Biochemist: The target is arsenate reductase from Actinomycetes: MSMTNWAPEACTLPTAEQPFRVAEFDSLFAEHLQRVTRVDPATLDLTLAAEAHDTAADLTARETECCSFFRFELTPDGEHLGLRITVPPAHVDVLDALSARYG

The starting antibody Fv is: VH: QVQLVQSGAEVKKPGASVKVSCKASGYTFTDHSIHWVRQAPGQGLEWMGYIWPEYDVTKYNEKFKGKATMTSDTSASTAYMELSSLRSDDTAVYYCARGSYTNMELMDYWGQGTTVTVSS VL: DIVMTQSPSTLSASVGDRVTITCKASQSVLPNLAWYQQKPGKAPKLLISDASTLQSGVPSRFSGSGSGTEFTLTISSLQPDDFATYFCQQDKIPPWTFGQGTKLEIK

Structural biologist: All the structures and binding outcomes we discuss are computed predictions, not measurements.

Biochemist: Numbering each chain sequentially, what does VH M104Y do?

Structural biologist: Met104, in CDR-H3, lies along the target from Arg38 to Pro41 and makes backbone-to-backbone hydrogen bonds with Arg38 and Val39. With tyrosine, computed binding goes down sharply. No reliable pose emerges, but the rigid ring may not fit where flexible methionine does.

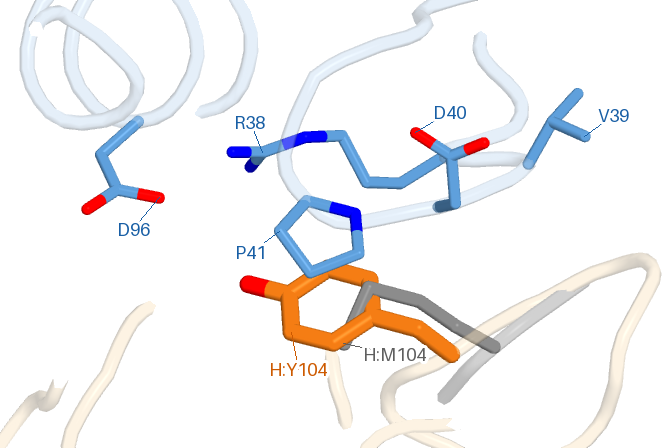
VH M104Y near target Arg38 to Pro41, with the old side chain gray, the new one orange and target residues blue. Here and below, any dashes link polar atoms that lie close in one sampled model; the description keeps to bonds found in a majority of the models.

Biochemist: And next door, VH E105W?

Structural biologist: Glu105 rests against target Arg38. The predicted effect is strongly negative. The antibody cannot be placed with confidence, perhaps because an indole is too bulky here.

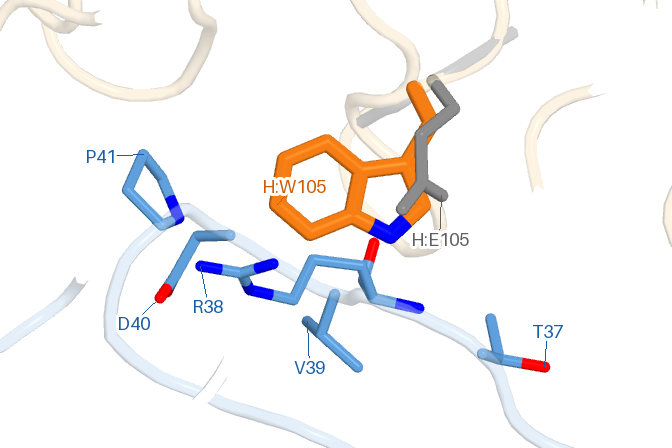
VH E105W overlaid on the parent's pose, beside target Thr37 to Pro41.

Biochemist: What about VL P31K?

Structural biologist: Pro31, in CDR-L1, only grazes target Gln34 and Arg35. Computed binding goes up, and this variant becomes the parent. The lysine finds no lasting contact, but VL Leu30 now meets target Gly103, while VL Lys92 leaves Gly103 to hydrogen-bond with the backbone of target Ser99 and Tyr102. Removing proline's constraint may let the light-chain loops settle differently.

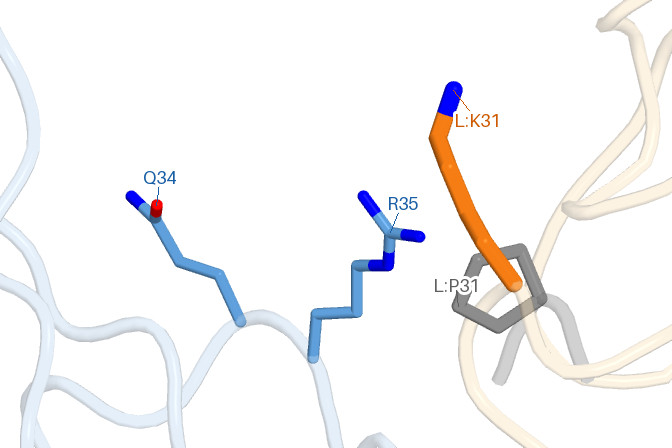
VL P31K with target Gln34 and Arg35.

Biochemist: How does VH E105N fare on that parent?

Structural biologist: Here Glu105 both touches target Arg38 and hydrogen-bonds to its backbone. Asparagine is predicted to strengthen binding, so it is carried forward. It only brushes Arg38, so added contact is not the explanation. Taken with tryptophan, this suggests that a compact side chain suits the spot, and that a nearby arginine need not call for an acid.

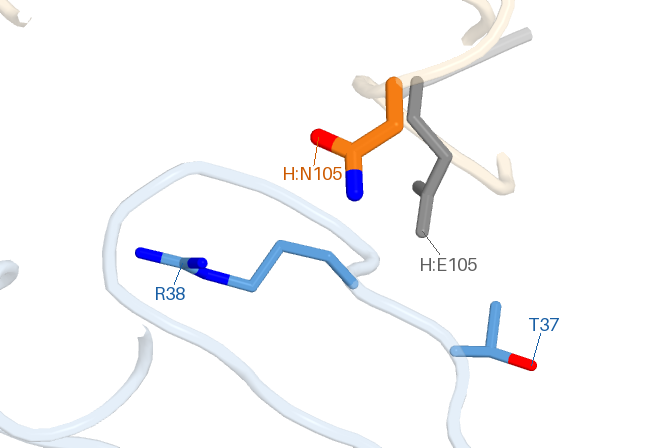
VH E105N with target Thr37 and Arg38.

Biochemist: What happens with VH Y50W?

Structural biologist: Tyr50, in CDR-H2, sits against target Pro41. Computed binding goes down. Tryptophan still reaches Pro41, but VH Trp52 loses target Ala42, and VH Tyr55 and Val57 lose target Pro89. The larger ring probably nudges the rest of the loop out of position.

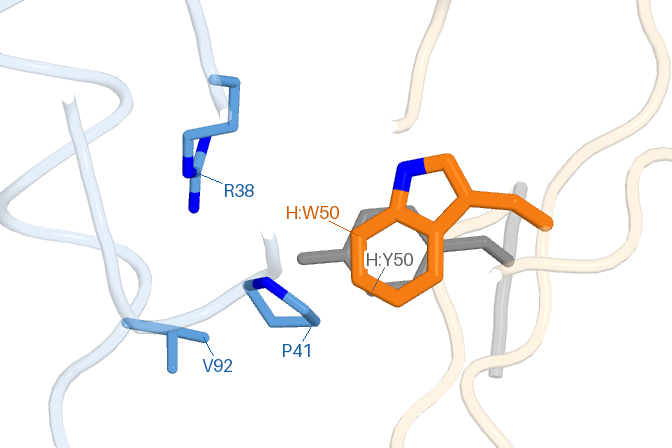
VH Y50W with target Arg38, Pro41 and Val92.

Biochemist: And the pair VH Y55T/VL I93L?

Structural biologist: Tyr55 in CDR-H2 contacts target Pro89, and Ile93 in CDR-L3 contacts target Ala100. Predicted binding is about unchanged, so the parent stays. Leucine keeps Ala100, whereas threonine has no stable partner. VH Tyr50, Trp52 and Val57 also lose target Pro41, Ala42 and Pro89, respectively. The contacts don't explain why these losses cost so little.

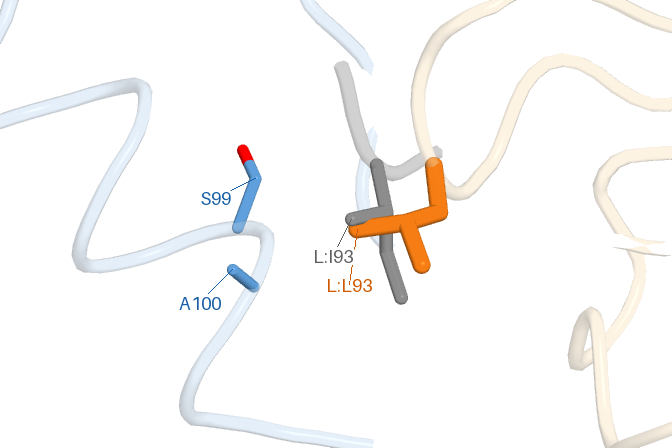
VL I93L with target Ser99 and Ala100.

Biochemist: What about VH Y50V/VL L30F?

Structural biologist: In the parent, Tyr50 meets target Pro41, and Leu30 in CDR-L1 lies against target Arg35 and Gly103. The pair is predicted to weaken binding greatly, and gives no trustworthy pose. Losing one ring could leave a gap and adding the other could cause crowding, but this variant cannot separate the two.

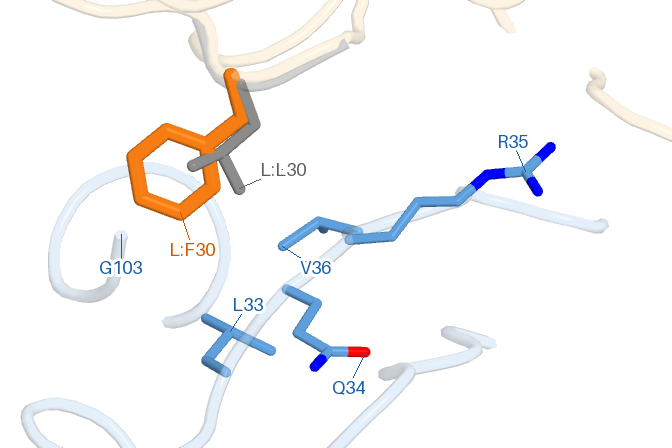
VL L30F overlaid on the parent's pose, with target Leu33 to Val36 and Gly103.

Biochemist: What does VL I93L do by itself?

Structural biologist: Ile93 again starts against target Ala100. Computed binding goes down steeply, although leucine retains that contact. Isoleucine's branching may matter, yet the same substitution is tolerated alongside VH Y55T, so any such preference seems to depend on context. The contacts leave that difference unexplained.

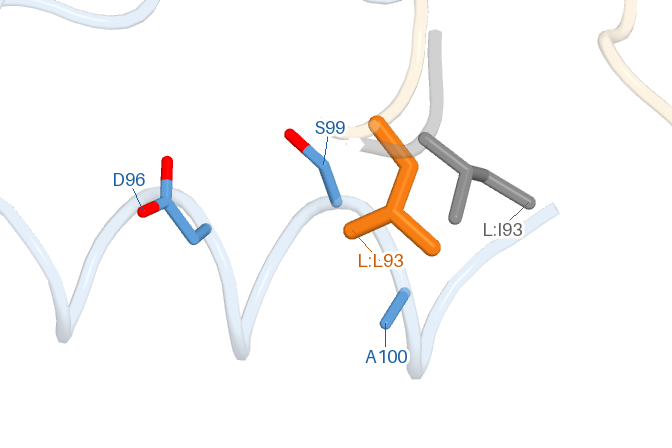
VL I93L with target Asp96, Ser99 and Ala100.

Biochemist: How about VH N103K?

Structural biologist: Asn103, in CDR-H3, leans on target Thr37. The predicted effect is negative. Lysine still touches Thr37, so no lost contact accounts for it. Possibly a long, positive side chain is a poor match for this part of the target strand, next to Arg38.

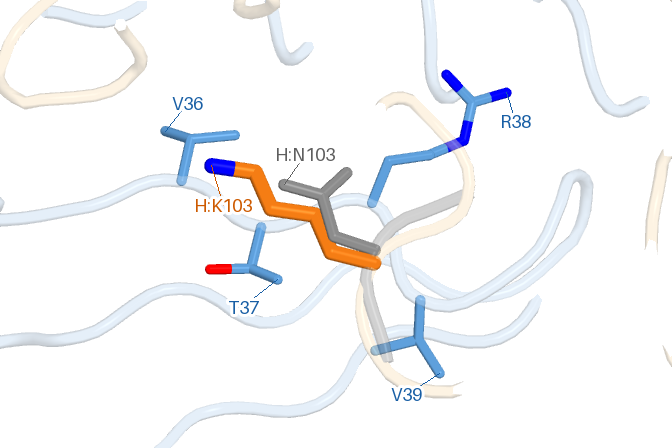
VH N103K with target Val36 to Val39.

Biochemist: What comes of VH M104G?

Structural biologist: Met104 covers target Arg38 to Pro41, with its backbone bonded to Arg38 and Val39. Glycine is predicted to weaken binding severely, and the pose is too uncertain to read contacts from. Glycine could in principle make the same backbone bonds, but it removes the side-chain packing and makes the loop more flexible. Given the tyrosine result as well, the site appears to suit a side chain that fills the space and can bend to fit it.

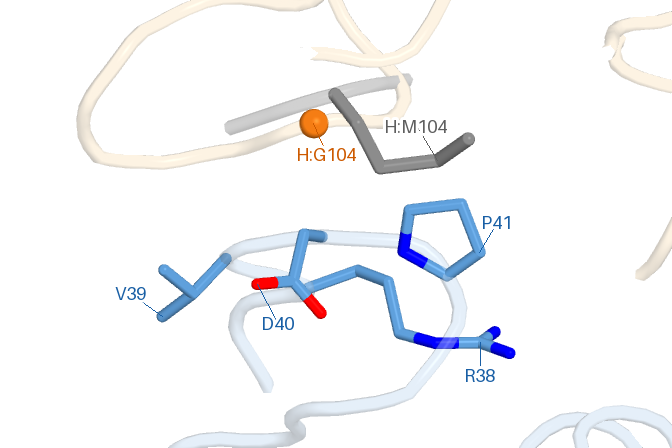
VH M104G with target Arg38 to Pro41.

Biochemist: And VH M107F/VL W96Y?

Structural biologist: Neither Met107 in CDR-H3 nor Trp96 in CDR-L3 touches the target consistently. The predicted effect is positive, and both substitutions join the parent. VH Phe107 still has no regular target contact, VL Tyr96 skims target Arg38 and Asp96, and VL Leu30 picks up target Val36. The two substituted positions commonly lie where VH meets VL, so the pair may adjust how the loops are supported. Neither can be credited alone.

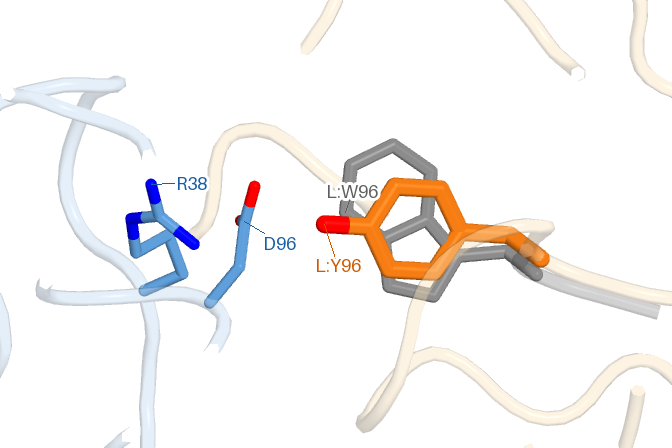
VL W96Y with target Arg38 and Asp96.

Biochemist: How does VL K92R compare with that parent?

Structural biologist: Lys92, in CDR-L3, hydrogen-bonds to the backbone of target Ser99 and Tyr102. With arginine, computed binding goes down. It keeps the Ser99 bond and touches target Gly103, but the Tyr102 bond is gone. Elsewhere, VH Lys59 gains packing against target Asp96, while VL Pro94 loses Asp96 and VH Val57 loses target Pro89. The charge is the same, so shape is the likelier cause: the broad guanidinium group may not bridge the two backbone sites as lysine's small amino group can.

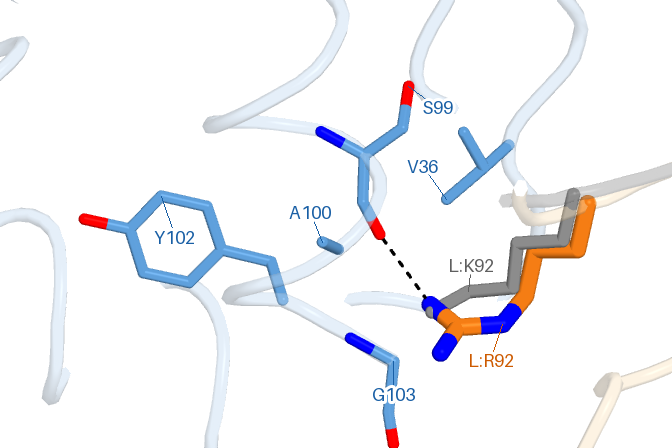
VL K92R with target Ser99, Ala100, Tyr102 and Gly103.

Biochemist: And VL K92Q, at the same position?

Structural biologist: This again replaces the lysine that links target Ser99 and Tyr102. The predicted effect is heavily negative. Glutamine, like arginine, bonds only to Ser99, and it also lacks the positive charge. Backbone carbonyls near the end of a helix often welcome a cation, which may be why the neutral residue fares worse still.

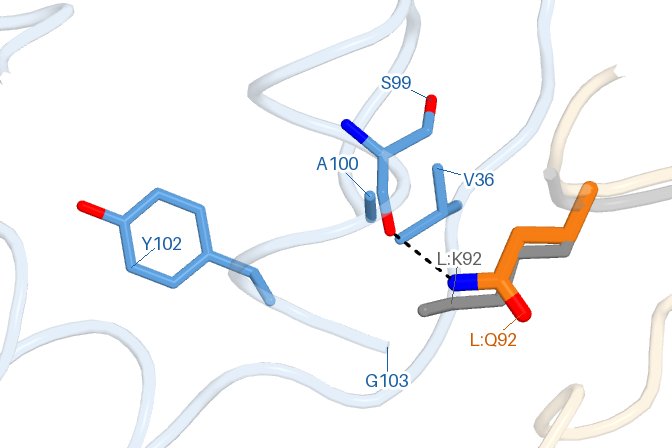
VL K92Q with target Ser99, Ala100, Tyr102 and Gly103.

Biochemist: What does VH Y55R do?

Structural biologist: Tyr55 rests on target Pro89. Computed binding stays roughly level, and the parent keeps its tyrosine. Arginine lies against Pro89 too, so its long chain and flat tip can presumably stand in for the ring.

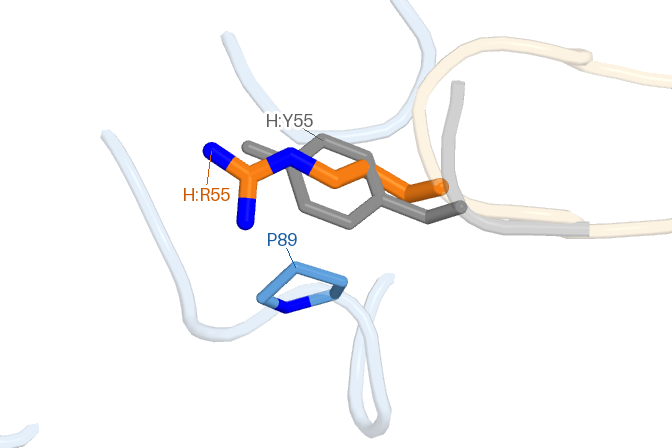
VH Y55R with target Pro89.

Biochemist: How about VH Y55F/N103S?

Structural biologist: Tyr55 starts on target Pro89, and Asn103 on target Thr37. Together these substitutions are predicted to weaken binding. Phenylalanine holds no consistent contact, and serine only just reaches target Thr37 and Arg38. VH Val57 trades target Pro89 and Val92 for Pro41, VH Trp52 loses target Ala42, and VL Leu30 gains target Leu33 and Arg35. That pattern suggests the antibody shifts on the surface, though the blame cannot be pinned on either substitution.

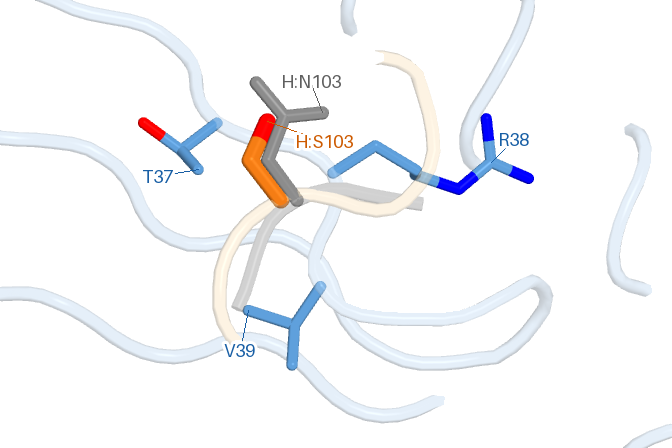
VH N103S with target Thr37, Arg38 and Val39.

Biochemist: And VH Y50V on its own?

Structural biologist: Tyr50 is seated against target Pro41 in the parent. Computed binding goes down by a wide margin. Valine has no dependable contact with the target, and VH Val57 loses target Pro89 and Val92, although VL Leu30 gains target Arg35. Valine seems too short and tryptophan too large, with tyrosine fitting between them. This substitution might also account for the drop seen alongside VL L30F, so the effect of that phenylalanine remains open.

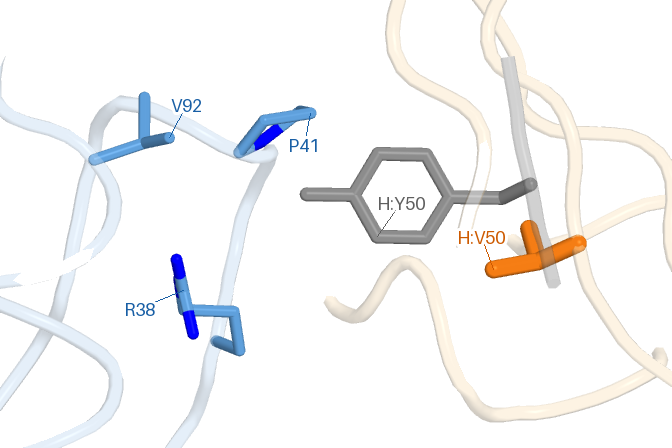
VH Y50V with target Arg38, Pro41 and Val92.

Biochemist: Which design ranks highest overall?

Structural biologist: It is the one carrying VH E105N/M107F and VL P31K/W96Y, whose predicted binding is far stronger than that of the starting Fv.

Its sequence is: VH: QVQLVQSGAEVKKPGASVKVSCKASGYTFTDHSIHWVRQAPGQGLEWMGYIWPEYDVTKYNEKFKGKATMTSDTSASTAYMELSSLRSDDTAVYYCARGSYTNMNLFDYWGQGTTVTVSS VL: DIVMTQSPSTLSASVGDRVTITCKASQSVLKNLAWYQQKPGKAPKLLISDASTLQSGVPSRFSGSGSGTEFTLTISSLQPDDFATYFCQQDKIPPYTFGQGTKLEIK

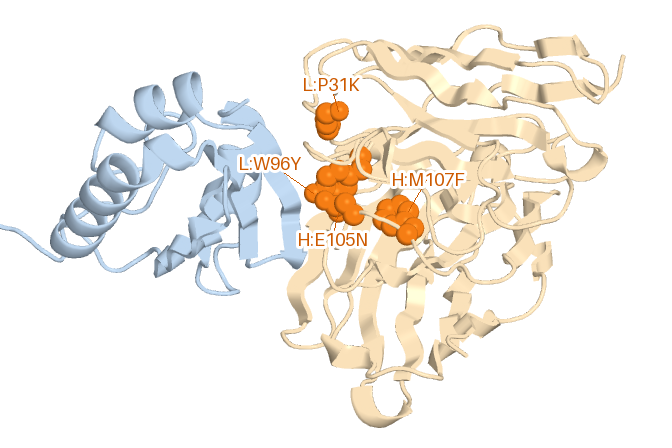
The whole final complex, with the target pale blue, the binder pale orange and the side chains that differ from the start as orange spheres.

Biochemist: What does this target want from a binder, then?

Structural biologist: The predictions favor a binder that grips the target's exposed backbone. VH Met104 pairs with target Arg38 and Val39 while packing along the surface as far as Pro41, and its flexible, nonpolar side chain does far better than tyrosine or glycine. VL Lys92 bridges the backbone of target Ser99 and Tyr102, where both its charge and its small tip appear to count. VL Asn32 bonds to the backbone of target Val36, and VH Lys59 forms a salt bridge with target Asp96, though no variant tests those two.

Around these bonds, the modelled interface relies on close packing. VH Tyr50 and Trp52 cover target Pro41, VH Val57 meets target Pro89 and Val92, VL Leu30 lies against target Val36 and Gly103, and VL Ile93 sits on target Ala100. Tyrosine is favored over tryptophan or valine at VH 50, and isoleucine is safer than leucine at VL 93. VH 55 is more forgiving and accepts arginine.

The predicted gains come from positions that end up with little direct contact: a small, neutral asparagine at VH 105, lysine in place of proline at VL 31, and VH Phe107 together with VL Tyr96. The things to avoid are a bulky ring at VH 104 or 105, lysine at VH 103, and the assumption that a similar side chain is a safe swap, since both VL K92R and VL I93L on their own lower computed binding.